Mutating an antibody Fv against a cold-shock domain protein

The target is the cold-shock DNA-binding domain protein of Desulfocurvibacter africanus: MNPLSMPDHPSQTNIAGKAPKRRGVVVWFHERRGYGFIRDETGEDVFVSWPDILRPGFKTLAQGEQVTFTLKPGEGGRKAAEVVPLQPSAEPPPHTVNS

The starting Fv, numbered sequentially along each chain, is: VH: DVQLQESGPSLVKPSQTLSLTCSVTGDSISNKYWSWIRKFPGNRLEYMGYVKDSENIYYNPSLKSRISITRDTSKNQYYLDLNSVTTEDTATYYCANGLLDYWGQGTLVTVSA VL: DIVLTQSPATLSVTPGNSVSLSCRASQSILLIVHWYQQKSHESPRLLIKFADERASGIPSRFSGSGSGTDFTLSINSVETEDFGMYFCQQDLGDLDTFGGGTKLEIK

A model of the two together, with the target as the first chain:
């Protein structure tokens, strides 16, 4: 595949020691169980769990929310790290915590 | 260093209610999910249900007519009540957090006439 | 209910050798499988979460793999403290379910 066709320009992905940032859209996230899936720009689903969500307060995601993330190294299925919402969803409920 | 500890009777007669307490130390039970699991003789594990608050309670459908899971945040405890027990309810009962990564020591409850 | 079938029921191994334990789901559970160890007179201990992530404090000789319906727990160079029961568990379905367990015992 031609890297010049990547939708996110890779200048920020050339930082030594950092995995490339990717974009995706949340397919679903199970608030109680603390995990869900993000669909990346290639159409593949990437697993996410609440400890890898970088937002203050209750760490959850909403269906359709746009995020950036990196892929974890390791075996098994694809898993997201450093998940950052691009446009915050509705404000998290202040009385619910997952950490 | 969350710790969970089950307490309650070790022997219950058939048709009675099995009542257990889970005492939680090292964390507040408020706004978190807390579970009960049991292990039968022969090593079969069964998830029984959870409580977070009055609007967030789940019961295993096989138990739902007999089970109640409640809490008391002032005591930092949550509870299992299982009604109308039979010898088939003999098991080691565990309390655990919602993610099932912290478990109590377990308490063996024998149901016997 | 999602049924998890573990095999073999009993696995005899000489310490120092490696083993693999199988967990098969009755329908796809994606990667939403966790592995527990339970030694005699102890509560279950989380080893692996989400198919391949070691829980905190778990030695690197434990690893997990698989997705969909077929999952494996591998123990490289089994040590004497590893003998006991191993359970897989899923929490994708509405009801959490556990496999029937594999007993790991000394050969």
């Amino acid at each position: 595949m031609n890297p010049l066709s990547m939708p996110d320009h890779p200048s920020q992905t050339n930082i030594a020691g950092k995995a490339p940032k990717r974009r995706g859209v949340v397919v679903w996230f199970h608030e109680r169980r603390g995990y869900g899936f993000i669909r990346d720009e290639t159409g593949e689903d990437v697993f996410v769990s609440w400890p890898d969500i970088l937002r203050p307060g209750f760490k959850t995601l909403a269906q359709g929310e746009q995020v950036t993330f990196t892929l974890k190294p390791g075996e098994g299925g694809r898993k997201a790290a450093e998940v950052v919402p691009l446009q915050p969803s509705a404000e998290p409920p202040p009385h619910t915590v997952n950490s | 260093d969350v710790q969970l500890q089950e307490s309650g009777p070790s022997l219950v007669k058939p048709s009675q209610t099995l009542s257990l307490t889970c005492s939680v130390t090292g964390d507040s039970i408020s706004n978190k999910y807390w579970s009960w699991i049991r292990k039968f003789p022969g090593n079969r594990l069964e998830y029984m249900g959870y409580v977070k608050d009055s609007e967030n309670i789940y019961y295993n459908p096989s138990l739902k007519s007999r089970i109640s899971i409640t809490r008391d945040t002032s005591k930092n405890q949550y509870y299992l009540d299982l009604n109308s027990v039979t010898t088939e309810d003999t098991a080691t009962y565990y309390c655990a957090n919602g993610l099932l990564d912290y478990w109590g020591q377990g308490t063996l409850v024998t149901v016997s006439a | 209910d999602i049924v998890l079938t573990q095999s073999p029921a009993t696995l005899s191994v000489t310490p120092g050798n490696s083993v693999s334990l199988s967990c098969r789901a009755s329908q796809s559970i994606l990667l939403i499988v966790h592995w527990y160890q339970q030694k005699s007179h102890e509560s279950p201990r989380l080893l692996i979460k989400f198919a391949d992530e070691r829980a905190s404090g778990i030695p690197s000789r434990f690893s997990g793999s698989g997705s969909g319906t077929d999952f494996t727990l591998s123990i490289n160079s089994v040590e004497t403290e590893d003998f006991g029961m191993y359970f897989c568990q899923q929490d994708l379905g509405d009801l959490d379910t556990f496999g029937g367990g594999t007993k790991l015992e000394i050969k």

All structures and binding outcomes here come from computed models of the complex, and none has been measured.

1. What happens when light-chain D52F and G93Y are made together? Asp52, in CDR-L2, forms a salt bridge with target Lys79 and a hydrogen bond to the backbone of target Gly76, while Gly93, in CDR-L3, hydrogen-bonds through its backbone to target Arg33. The pair is predicted to impair binding severely. The variant cannot be placed reliably on the target, and either the lost charge or the added bulk could be responsible.

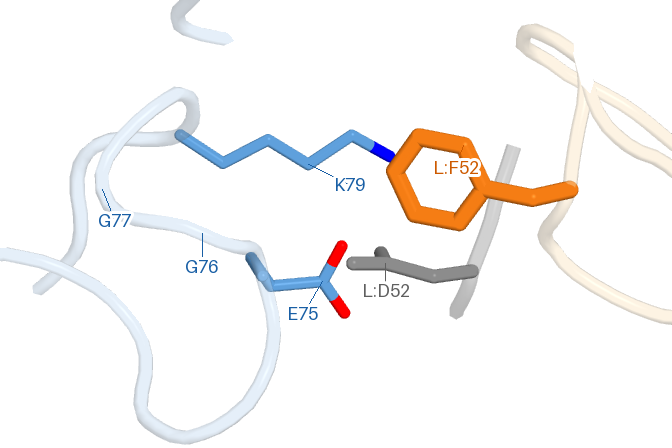
Light-chain D52F near target Glu75, Gly76, Gly77 and Lys79, with the old side chain gray, the new one orange and target residues blue. Here and below, any dashes link polar atoms that lie close in one sampled model; the text follows the consensus of the predictions, so the two can differ.

2. How does light-chain D52R fare alone, reversing the charge that pairs with target Lys79? It comes out far behind the parent, still the starting design, in the prediction. Again no dependable binding arrangement emerges. Arginine probably trades attraction for repulsion, and both substitutions here remove an acid from beside the lysine.

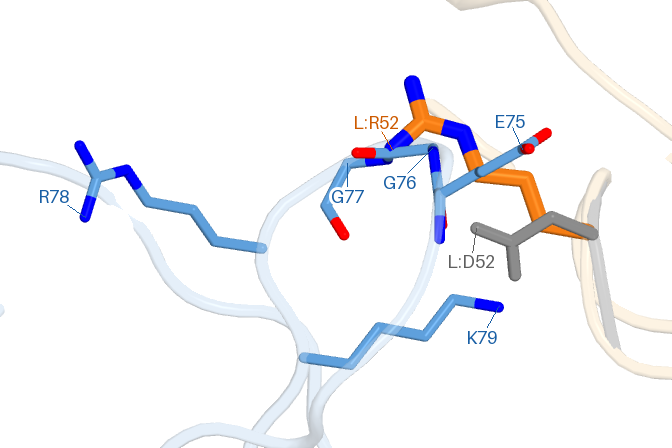
Light-chain D52R, laid onto the parent's pose, near target Glu75, Gly76, Gly77, Arg78 and Lys79.

3. What about light-chain L92I with G93Y, at neighbors whose backbones both hydrogen-bond to target Arg33? This variant is predicted to destabilize the complex. Both bonds disappear: Ile92 only grazes target His30 and Tyr35, and Tyr93 grazes target His30 and Arg32. Light-chain Asp91 gains a salt bridge to target Arg33, but heavy-chain Lys52 loses its hydrogen bond to target Thr96. Either mutation may have reshaped the loop.

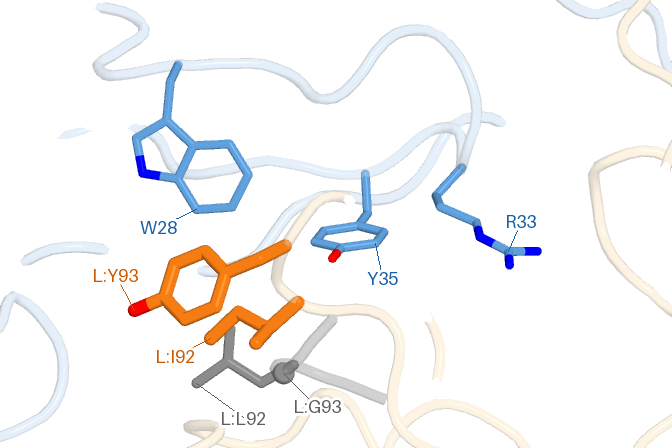
Light-chain L92I and G93Y with target Trp28, Arg33 and Tyr35.

4. What does light-chain F50L do? Phe50, in CDR-L2, rests against target Tyr35, Phe47 and Ser49, and its backbone hydrogen-bonds to target Lys79. Leucine is predicted to impair binding greatly, leaving the position of the Fv uncertain. Although hydrophobic, it is smaller and lacks a flat face, so it may fit poorly against the target's rings.

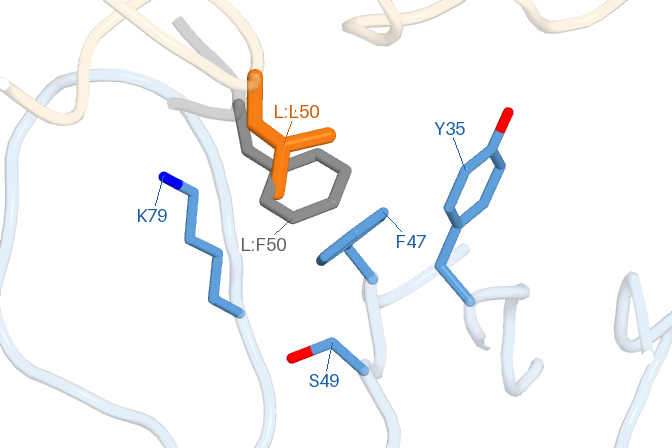
Light-chain F50L with target Tyr35, Phe47, Ser49 and Lys79.

5. What follows from light-chain L92R plus D94T, where both original residues offer backbone hydrogen bonds to target Arg33? The variant falls far behind in the prediction and yields no trustworthy model of the complex. Adding a positive charge and removing a negative one plausibly makes the loop less welcoming to an arginine, though the two effects cannot be separated.

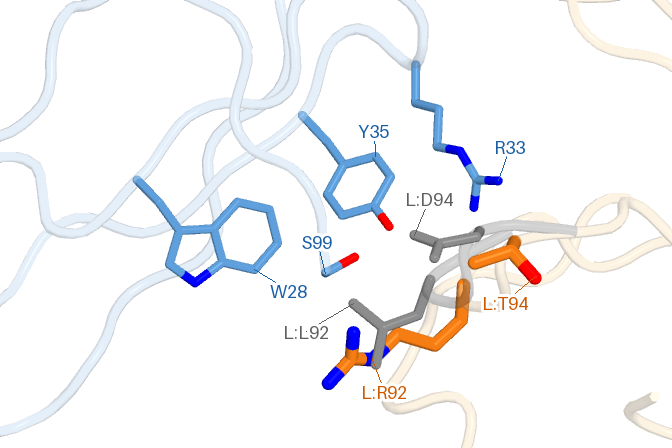
Light-chain L92R and D94T with target Trp28, Arg33, Tyr35 and Ser99.

6. How do heavy-chain K32R and light-chain F50Y behave together? Lys32, in CDR-H1, leans on target Val97, and Phe50 meets target Tyr35, Phe47, Ser49 and Lys79. The variant comes out ahead in the prediction and becomes the parent, carrying both mutations forward. Heavy-chain Arg32 only brushes target Val97 and Asn98. Tyr50 keeps the aromatic contacts and the backbone bond to Lys79, but leaves Ser49. These contacts do not explain the gain, and neither mutation can take the credit alone.

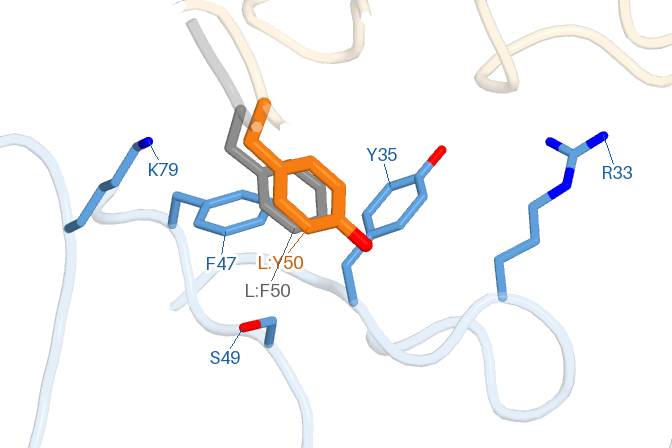
Light-chain F50Y with target Arg33, Tyr35, Phe47, Ser49 and Lys79.

7. What does light-chain Y50R make of the site where tyrosine lies against target Tyr35 and Phe47 and bonds through its backbone to target Lys79? It is predicted to destabilize the complex severely, and its docking is unresolved. Arginine can stack on aromatic rings, but here it gives up a rigid ring and brings positive charge near Lys79, both likely costs.

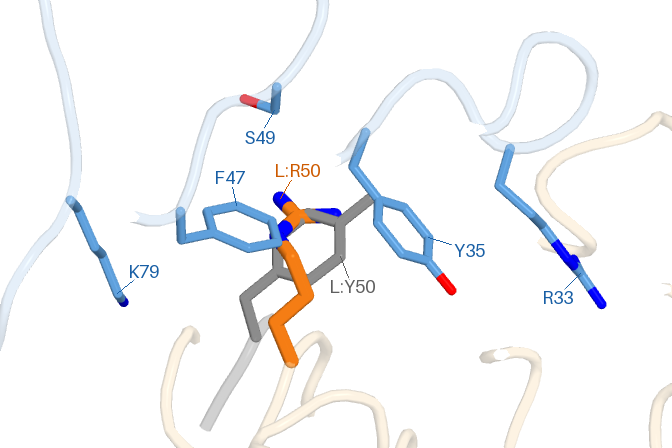
Light-chain Y50R with target Arg33, Tyr35, Phe47, Ser49 and Lys79.

8. What is the effect of light-chain D91Y? Asp91, in CDR-L3, makes backbone hydrogen bonds to target Arg33 and Tyr35. This mutation is predicted to impair binding. Tyr91 keeps those bonds and even presses against both residues, so the contacts alone do not explain the result. Negative charge near Arg33 may be worth more than the extra surface.

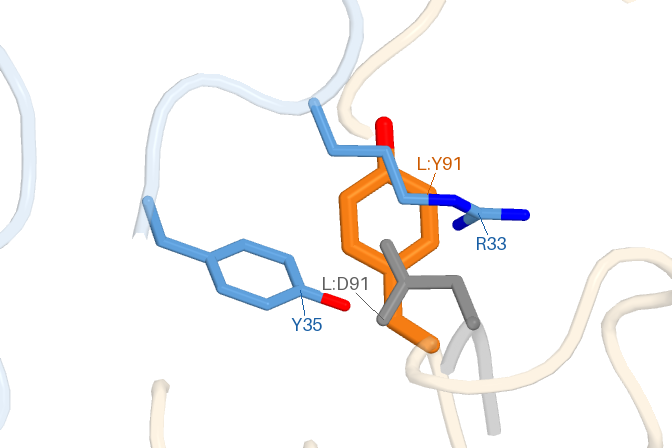
Light-chain D91Y with target Arg33 and Tyr35.

9. And light-chain L92T on its own? In this parent, Leu92 sits against target Trp28 as well as making its backbone bond to target Arg33. Threonine comes out behind in the prediction. It loses both interactions and merely skims target Tyr35. Like the isoleucine tried earlier, it branches close to the backbone, which may disturb the loop and shorten its reach toward Trp28.

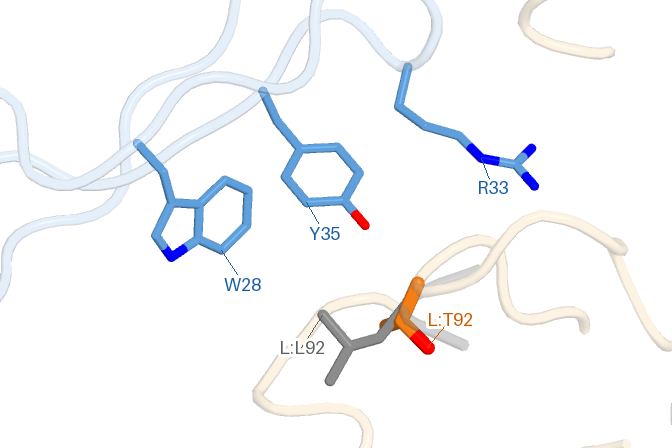
Light-chain L92T with target Trp28, Arg33 and Tyr35.

10. How does light-chain Y50L fare in this parent, where Tyr50 contacts target Tyr35, Phe47 and Lys79? The mutation is predicted to destabilize the complex greatly, with no credible placement of the Fv. Leucine has now given the same result in two backgrounds. Taken with arginine, this suggests that the position needs an aromatic ring.

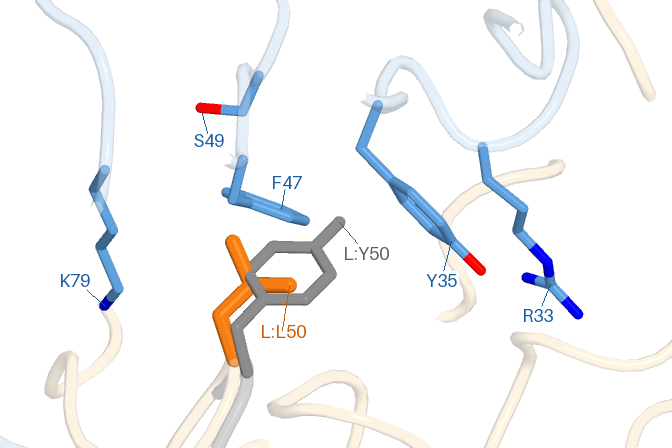
Light-chain Y50L with target Arg33, Tyr35, Phe47, Ser49 and Lys79.

11. What comes of heavy-chain N31S, in CDR-H1, where asparagine lightly touches target His95, Thr96 and Val97? Predicted binding is essentially unchanged, and the parent stays. Ser31 lies against His95, hydrogen-bonds to its backbone and forms a backbone-to-backbone bond with Val97. These residues belong to the target's C-terminal tail, which may be too mobile for new bonds to add much.

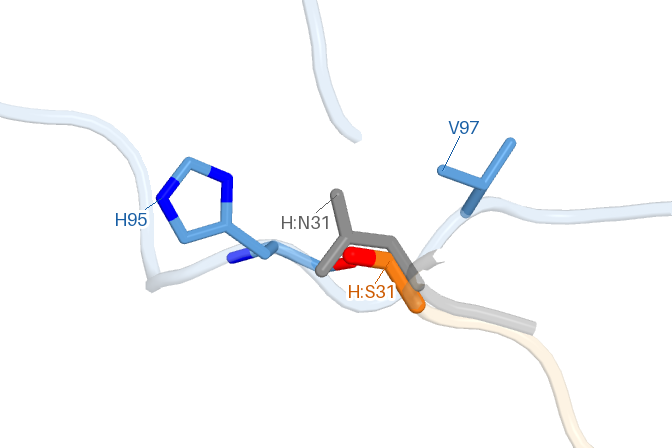
Heavy-chain N31S with target His95 and Val97.

12. What about heavy-chain K52V? Lys52, in CDR-H2, rests against target Thr96 and hydrogen-bonds to it. In the prediction, valine comes out behind. It loses Thr96 and makes only a glancing contact with target His95. A short, nonpolar side chain presumably cannot replace lysine's long reach and polar tip.

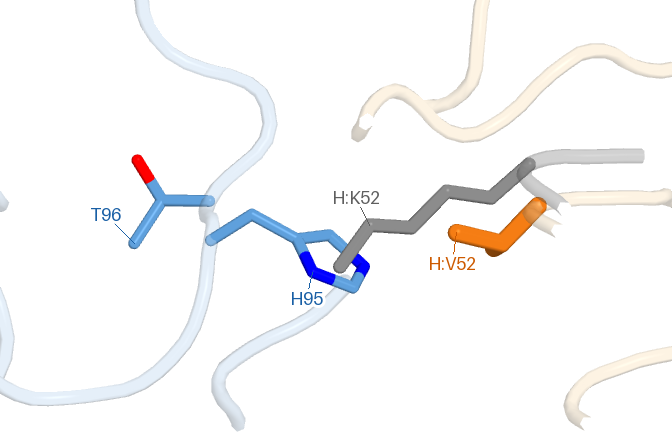
Heavy-chain K52V with target His95 and Thr96.

13. What happens with light-chain L31W, in CDR-L1, where leucine contacts target Phe47? The mutation is predicted to improve binding, and this variant becomes the parent. Trp31 touches both Phe47 and target Lys79, and a broad ring probably suits the phenyl group and the lysine's hydrocarbon stem. The heavy-chain contacts also shift, which may contribute. Heavy-chain Tyr33 now touches and hydrogen-bonds to target Glu31, heavy-chain Lys52 leaves target Thr96 for a salt bridge with Glu31, and heavy-chain Tyr50 loses its hydrogen bond to target Arg32.

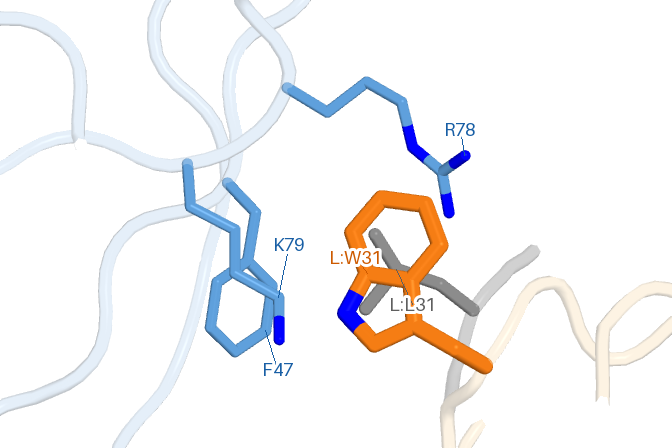
Light-chain L31W with target Phe47, Arg78 and Lys79.

14. How do light-chain I32L and D91S act in combination? Ile32, in CDR-L1, nestles against target Tyr35 and Phe47, while Asp91 touches target Arg33 and bonds through its backbone to Arg33 and Tyr35. The variant lands far behind in the prediction. Both new residues keep these contacts, but light-chain Glu53 loses its salt bridge to target Lys79, and light-chain Asp94 its backbone bond to Arg33. Altered shape at 32 or lost charge at 91 might matter, though the size of the drop is not well explained.

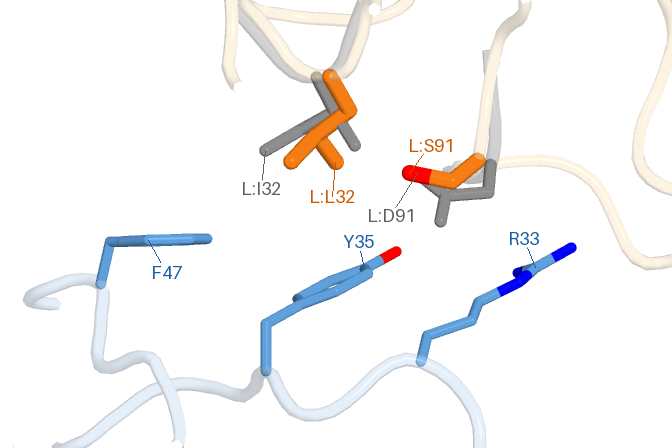
Light-chain D91S and I32L with target Arg33, Tyr35 and Phe47.

15. What does light-chain D94N do, taking the charge from a residue whose backbone hydrogen-bonds to target Arg33? It comes out level with the parent in the prediction and is not kept. Asn94 preserves the bond, although the salt bridge between light-chain Glu53 and target Lys79 is lost. The backbone seems to matter more here than the charge.

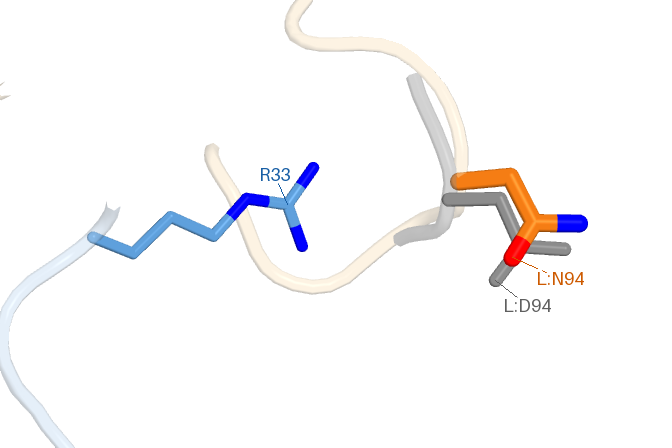
Light-chain D94N with target Arg33.

16. What of heavy-chain N31Q, which lengthens a side chain now only grazing target His95? Predicted binding hardly moves, so Asn31 remains. Gln31 makes a faint contact with target Phe58 instead. With serine also neutral, this position appears to contribute little.

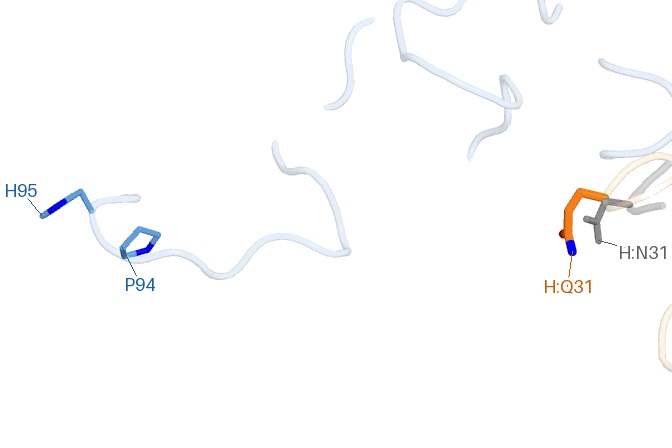
Heavy-chain N31Q with target Pro94 and His95.

17. How does light-chain W31F compare, putting a smaller ring where tryptophan meets target Phe47 and Lys79? It is predicted to stabilize the complex and becomes the parent. Phe31 keeps both contacts, and light-chain Asp52 regains a salt bridge with Lys79 that the previous parent lacks. Phenylalanine may retain the aromatic advantage over leucine while leaving the lysine room to reach the acid.

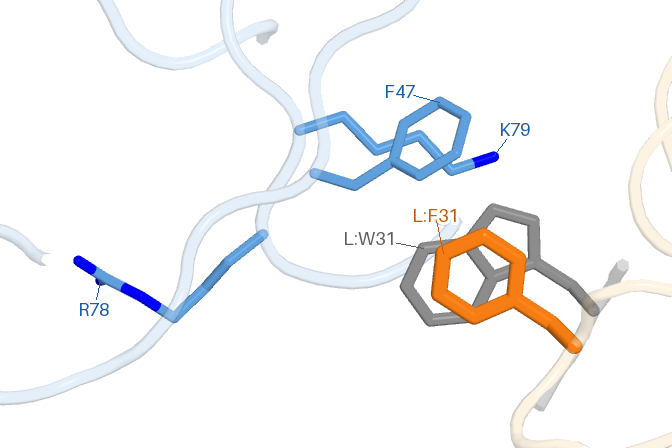
Light-chain W31F with target Phe47, Arg78 and Lys79.

18. What results from heavy-chain G98Y, in CDR-H3, where the glycine backbone hydrogen-bonds to target Arg32? The mutation is predicted to impair binding severely, and Gly98 stays. Tyr98 lies against Arg32, but the hydrogen bond is gone. Glycine probably provides the space or backbone shape that lets the arginine approach.

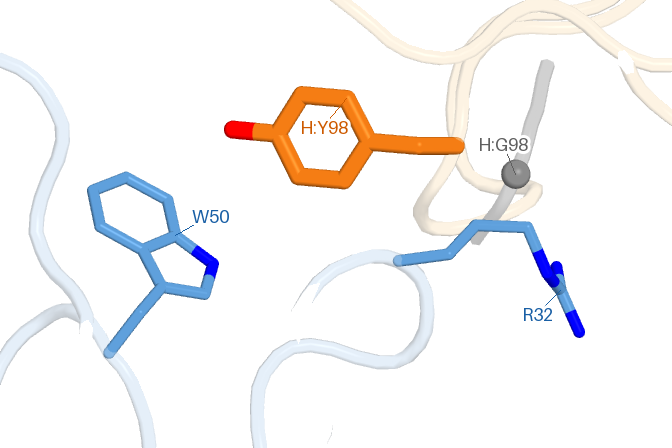
Heavy-chain G98Y with target Arg32 and Trp50.

The best design overall is variant 17, which differs from the start by heavy-chain K32R and light-chain L31F and F50Y. It comes out far ahead of the start in the prediction, with a confidently modelled interface.

Its sequence is: VH: DVQLQESGPSLVKPSQTLSLTCSVTGDSISNRYWSWIRKFPGNRLEYMGYVKDSENIYYNPSLKSRISITRDTSKNQYYLDLNSVTTEDTATYYCANGLLDYWGQGTLVTVSA VL: DIVLTQSPATLSVTPGNSVSLSCRASQSILFIVHWYQQKSHESPRLLIKYADERASGIPSRFSGSGSGTDFTLSINSVETEDFGMYFCQQDLGDLDTFGGGTKLEIK

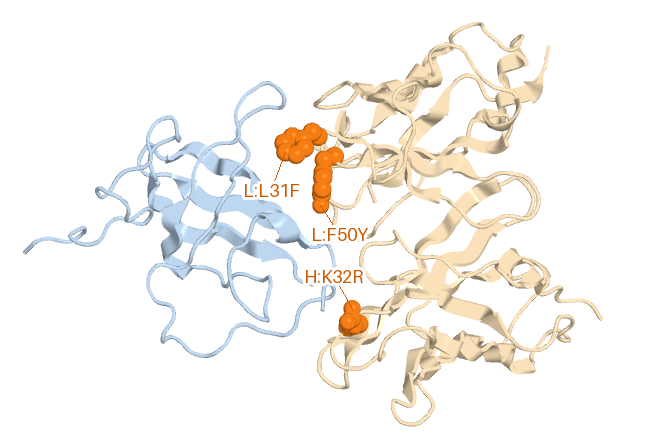
The whole final complex, with the target pale blue, the binder pale orange and side chains that differ from the start as orange spheres.

What, then, does this target want from a binder? On its strand surface, the predictions favor hydrophobic and especially aromatic side chains. Light-chain Tyr50 and Ile32 cover target Tyr35 and Phe47, light-chain Leu30 meets target Phe37, and light-chain Phe31 spans target Phe47 and Lys79. Light-chain position 50 needs a ring, while light-chain 31 prefers phenylalanine to tryptophan, and tryptophan to leucine. Nearby, an acid at light-chain 52 complements Lys79.

At the target's loop from Glu31 to Arg33, the predictions favor preserved backbone geometry and complementary charge. The backbone of light-chain residues 91 to 94 holds Arg33, with aspartate preferred at 91 and leucine at 92 reaching target Trp28. Light-chain Asp96, never varied, pairs with target Arg32 and Arg33. Heavy-chain Gly98 bonds to Arg32, heavy-chain Leu99 contacts target Arg33 and Trp50, and heavy-chain Tyr33 and Lys52 engage Glu31.

Heavy-chain 31 tolerates serine or glutamine, and light-chain 94 tolerates asparagine, without predicted gain. The models argue against positive charge at light-chain 50 or 52, leucine at light-chain 50, branching near the backbone at light-chain 92, a short nonpolar residue at heavy-chain 52, and bulky rings at light-chain 91 or heavy-chain 98.